Researcher: The target is the cobalamin B12-binding domain-containing protein McmA2: MGGHEVVYTGLRKTPAEIVRATMDEDAAALGLSTLSGAHDVLIPAICQGLLDEGLSGILVFAGGIIPASDRSALHDLGIRAIFGPGTKTSEILDFLNEVSSRKDSGEPVGVGESSKWRWE

The starting nanobody, numbered sequentially, is: QVQLVESGGGSVQAGGSLRLSCAASGSTRLIRASGWFRQAPGKEREGVAALNLKSGSTYYADSVKGRFTVSLDNAKNTVYLQMNSLKPEDTALYYCAAGPLIGRLTLDESRYLYWGQGTQVTVSA

Modeller: All structures and binding effects discussed here are computed predictions, not measurements.

Researcher: What do the binder changes L30I, I102A, R104T and R111K do together?

Modeller: Predicted affinity falls. Originally, Ile102 in the binder's CDR3 loop nestles among target Pro44, Ala73, Leu74 and Leu77, while binder Arg111 forms a salt bridge with target Asp40. Alanine probably leaves that hydrophobic patch underfilled, but the variant has no reliable pose and any of the changes could contribute.

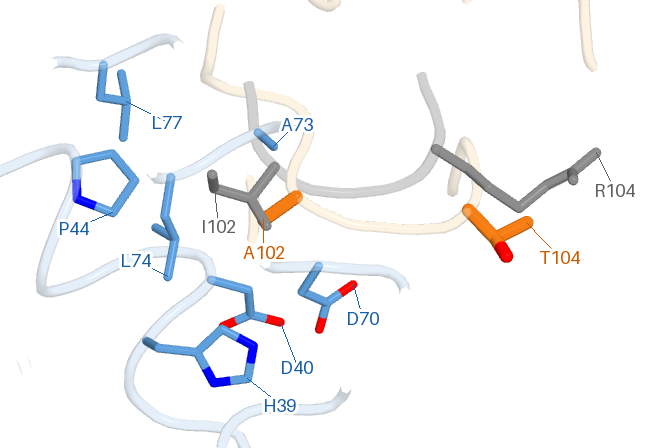
I102A and R104T, with old side chains gray, new ones orange and target residues, including Asp40, Pro44 and Leu74, blue. Throughout, dashed lines are the polar contacts of just the one model drawn; the text counts only contacts that most of the models share.

Researcher: And S27Q alone, in CDR1?

Modeller: It ranks about the same, so the starting design stays. Binder Ser27 hydrogen-bonds to target Gln48 and Asp52. Glutamine can also make such bonds, though its placement here is uncertain.

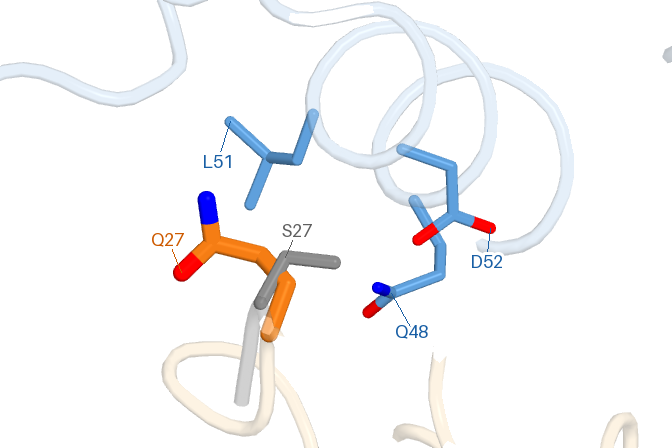
S27Q beside target Gln48, Leu51 and Asp52.

Researcher: What about L30F with P100V?

Modeller: The pair comes out behind in the prediction. Binder Leu30 lies against target Cys47, Leu51 and Leu77, and binder Pro100 against target Pro44. Phenylalanine may be too bulky for leucine's place, but no dependable structure confirms that.

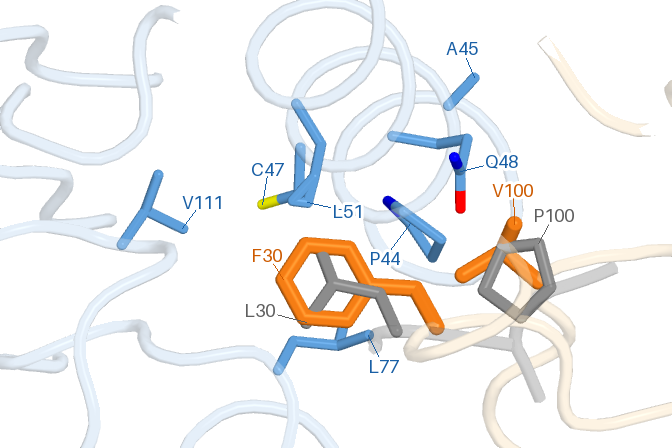
L30F and P100V with target Pro44, Cys47, Leu51 and Leu77.

Researcher: How do R29H, I31D, I102Y and L113H fare?

Modeller: They rank worse. Beforehand, binder Arg29 bonds to the backbone of target Gly112, and binder Leu113 rests on target Ala45 and Gln48. Making hydrophobic positions more polar could be costly, but the new contacts are unresolved.

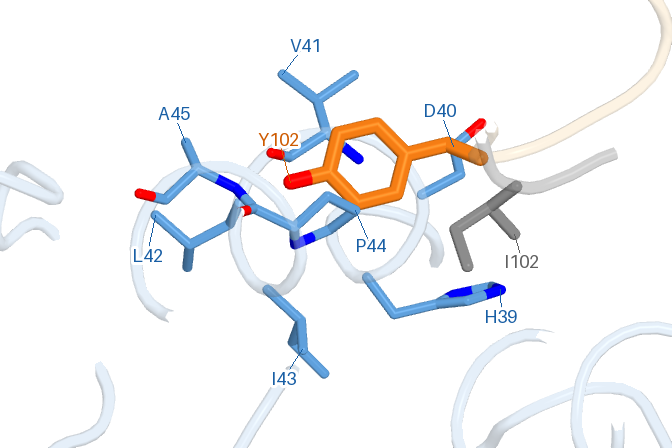
I102Y, overlaid on the earlier pose, near target His39, Asp40 and Pro44.

Researcher: And L30N with I31V?

Modeller: Predicted affinity falls. Binder Ile31 only grazes target Gln48, so the likelier cause is putting polar asparagine at position 30, against target Leu51 and Leu77. That is an inference, since the variant cannot be placed reliably.

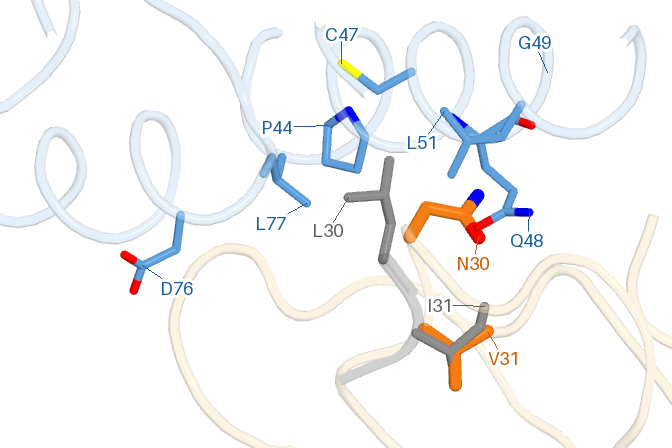
L30N and I31V, overlaid on the earlier pose, near target Gln48, Leu51 and Leu77.

Researcher: What happens with L113F and Y114K?

Modeller: The ranking is essentially unchanged, and neither is kept. Binder Phe113 extends to target Pro44, and binder Lys114 turns a hydrogen bond with target Asp52 into a salt bridge. However, binder Ser27 loses its side-chain bonds to target Gln48 and Asp52, perhaps cancelling the gains.

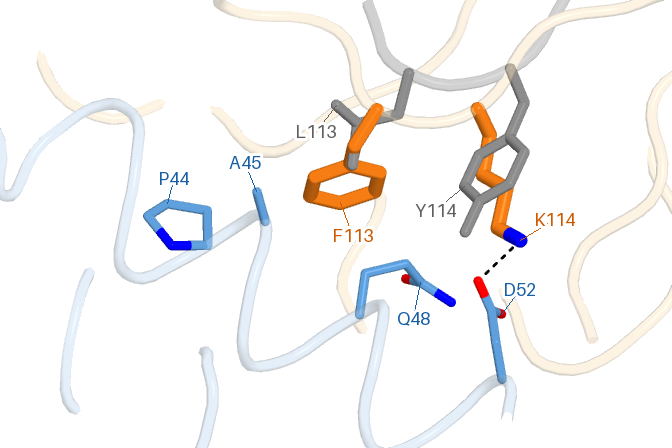
L113F and Y114K with target Pro44, Ala45, Gln48 and Asp52.

Researcher: What about S27K, R29Y, R111E and L113G?

Modeller: This set ranks worse, with no trustworthy pose. Glutamate puts a negative charge where binder Arg111 paired with target Asp40, and glycine removes the side chain resting on target Ala45 and Gln48. Both are plausible costs, though neither is isolated.

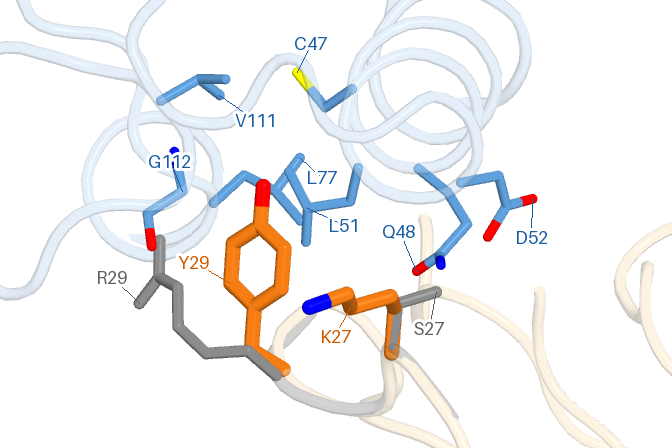
R29Y and S27K, overlaid on the earlier pose, near target Gln48, Asp52 and Gly112.

Researcher: And L101W?

Modeller: Predicted affinity rises, making this the best design so far. The old leucine just brushes target Ala73, and tryptophan only skims target Asp40 and Pro44, so the benefit may come from repositioning its neighbours. Binder Ile102 gains a backbone-to-backbone hydrogen bond with target Asp40. Binder Pro100 and Arg32 reach target Gln48 and Leu77 respectively, although binder Leu113 leaves Gln48.

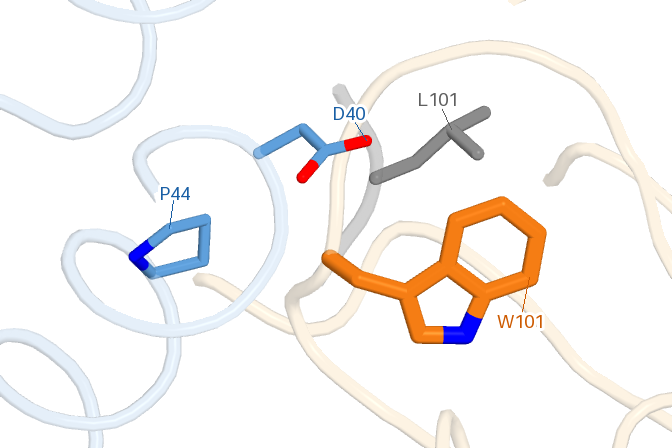
L101W beside target Asp40 and Pro44.

Researcher: With Trp101 carried forward, what do S27Q and P100V do?

Modeller: They come out far ahead in the prediction, and both are kept. Binder Gln27 retains the backbone hydrogen bond to target Gln48 and trades serine's side-chain bonds for packing against target Leu51. Binder Val100 touches target Pro44 and Gln48, as proline did. Elsewhere, binder Arg29 bonds to the backbone of target Asp76, binder Leu30 meets target Gln48, and binder Trp101 settles on target Val41, while binder Gln1 and Arg32 lose contacts.

Replacing rigid proline may let CDR3 seat better. Still, the earlier rounds with these changes lacked Trp101, so neither can take sole credit.

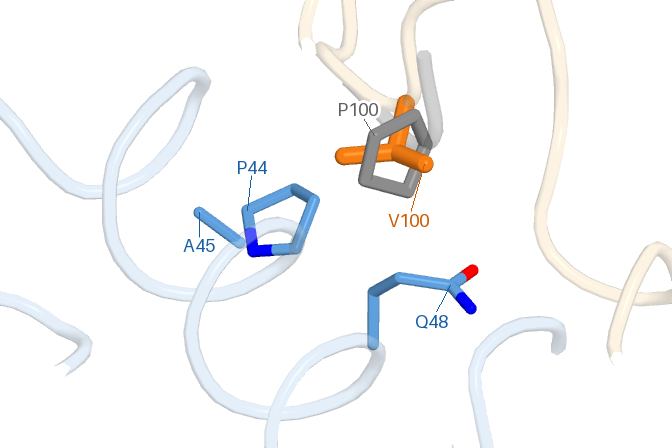
P100V with target Pro44, Ala45 and Gln48.

Researcher: What follows from I102F, R111V, L113I and Y114S?

Modeller: The result ranks better and becomes the best design so far. Binder Phe102 keeps isoleucine's backbone bond and packing and adds target His39 and Asp70, suggesting that the ring fills this site more fully. Binder Val111 touches target Val41, which was arginine's only remaining contact. Binder Ile113 shifts from target Ala45 to Gln48. Binder Ser114 gives up tyrosine's hold on target Gln48 and Asp52, while binder Gln1 regains its backbone bond to Asp52. The contributions cannot be separated.

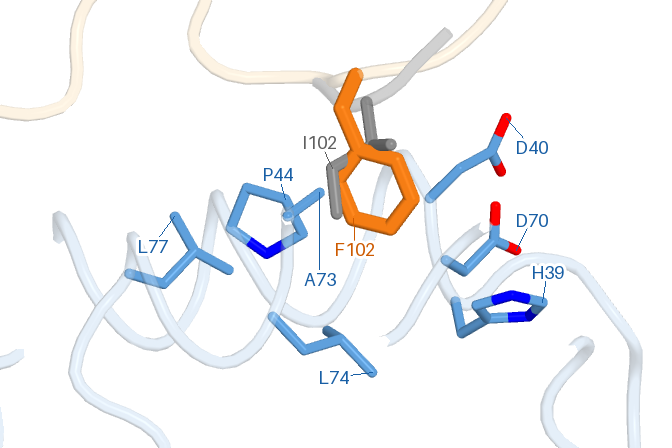
I102F among target His39, Asp40, Pro44, Asp70 and Leu74.

Researcher: How does V100Y do on that design?

Modeller: Predicted affinity falls sharply. Binder Val100 fits against Pro44 and Gln48 on a target helix, where there may be no room for tyrosine. The variant's own pose is uncertain.

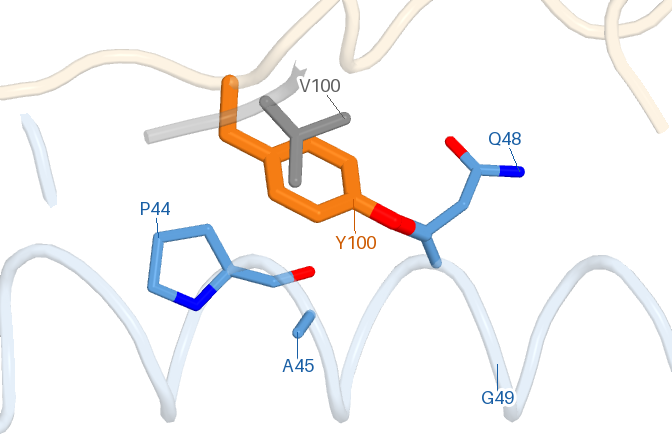
V100Y near target Pro44, Ala45, Gln48 and Gly49.

Researcher: And Q27K with F102L?

Modeller: That ranks far worse, and no clear binding mode emerges. Lysine brings a charge to where binder Gln27 lies on target Leu51, and leucine removes the ring spanning target His39, Pro44 and Leu74. Either could be responsible.

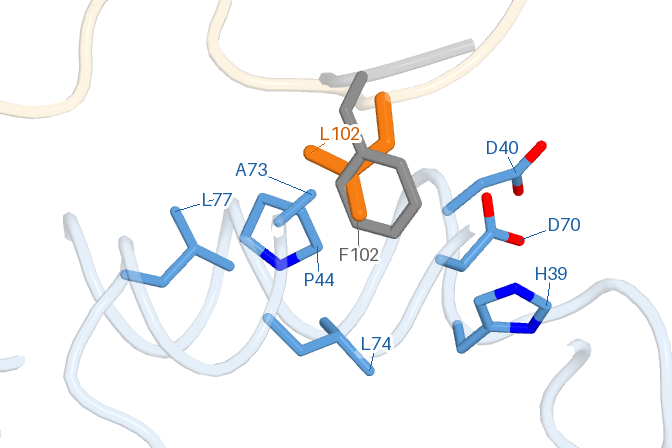
F102L among target His39, Pro44, Ala73 and Leu74.

Researcher: What does R29E do?

Modeller: It comes out far behind in the prediction. Binder Arg29 hydrogen-bonds to the backbone of target Asp76, Leu77 and Val111. Glutamate's side chain cannot donate such bonds and may be repelled by Asp76, although its position is unresolved.

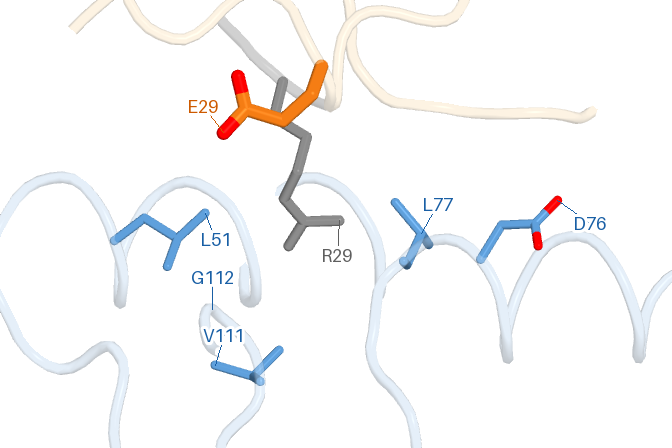
R29E near target Asp76, Leu77 and Val111.

Researcher: What about Q27R?

Modeller: Predicted affinity falls steeply. Arginine could in principle keep the backbone bond to target Gln48, so its length or charge may suit target Leu51 poorly compared with glutamine. Without a reliable pose, the cause stays open.

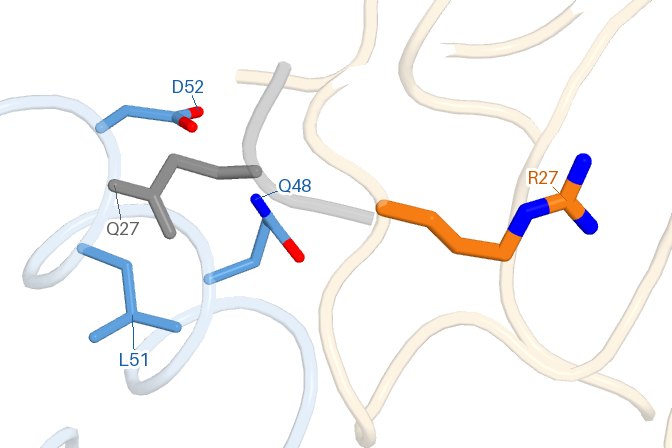
Q27R, overlaid on the earlier pose, beside target Gln48, Leu51 and Asp52.

Researcher: And F102M?

Modeller: It ranks far worse. Binder Met102 keeps the backbone bond to target Asp40 and most of the packing, losing only target His39. The contacts hardly explain so large a drop, but a flat, rigid ring may fill the site better than a flexible chain.

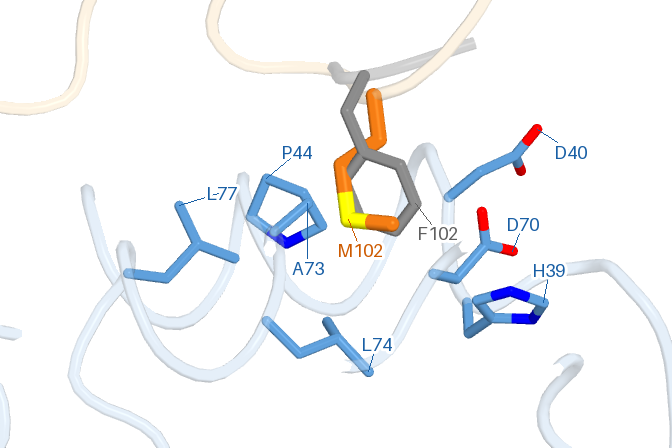
F102M among target His39, Asp40, Pro44 and Leu74.

Researcher: How does F102H compare?

Modeller: This change comes out far behind the best design so far in the prediction. Histidine is smaller and more polar than phenylalanine, probably a poor match for target Pro44, Ala73 and Leu74, though its contacts cannot be assigned.

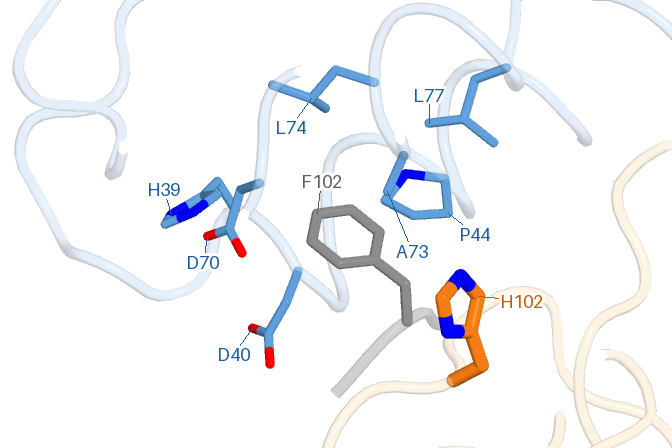
F102H, overlaid on the earlier pose, among target Pro44, Ala73 and Leu74.

Researcher: And Q27T with L30S?

Modeller: Predicted affinity falls a long way. Binder Thr27 gains hydrogen bonds to target Gln48 and Asp52 but leaves target Leu51. Binder Ser30 loses target Cys47 and Leu77 and scarcely reaches Gln48 and Leu51, while binder Arg29 loses its bond to target Asp76. The added polar bonds apparently cannot repay these losses.

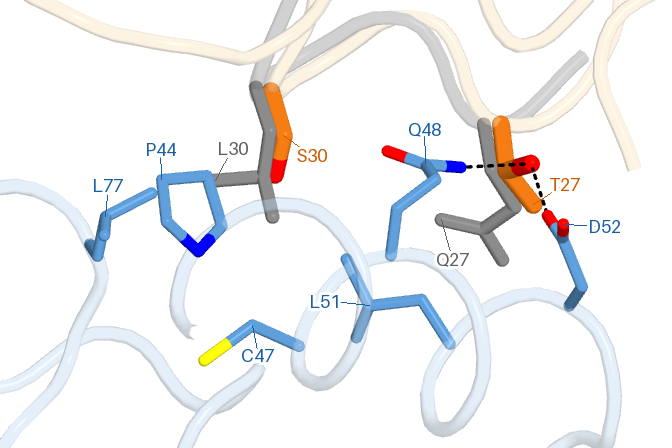
L30S and Q27T with target Cys47, Gln48, Leu51, Asp52 and Leu77.

Researcher: Which design is best overall?

Modeller: The one carrying S27Q, P100V, L101W, I102F, R111V, L113I and Y114S. It ranks far better than the start, and its interface is predicted with moderate confidence: QVQLVESGGGSVQAGGSLRLSCAASGQTRLIRASGWFRQAPGKEREGVAALNLKSGSTYYADSVKGRFTVSLDNAKNTVYLQMNSLKPEDTALYYCAAGVWFGRLTLDESVYISWGQGTQVTVSA

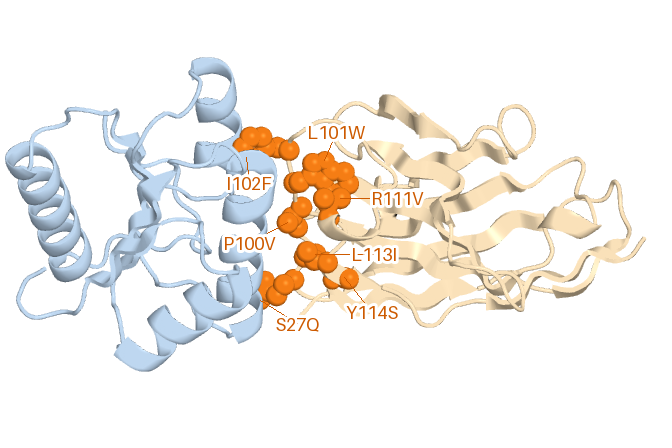
The final complex, with the target pale blue, the binder pale orange and side chains that differ from the start as orange spheres.

Researcher: So what does this target want from a binder?

Modeller: The predictions favor close hydrophobic packing on its helices, supported by hydrogen bonds involving the backbone. In binder CDR3, they favor phenylalanine at 102 between target His39, Pro44 and Leu74, compact valine at 100 against target Pro44 and Gln48, and tryptophan at 101 by target Val41. Binder Val111 and Ile113 add packing, though their individual worth is unknown. In binder CDR1, they favor neutral glutamine at 27 on target Leu51, arginine at 29 to bond with the target backbone, and leucine at 30 against target Cys47, Leu51 and Leu77.

The predictions argue against methionine or histidine at binder position 102, tyrosine at 100, glutamate at 29 and arginine at 27. Every replacement of binder Leu30 also ranks worse, although always alongside other changes.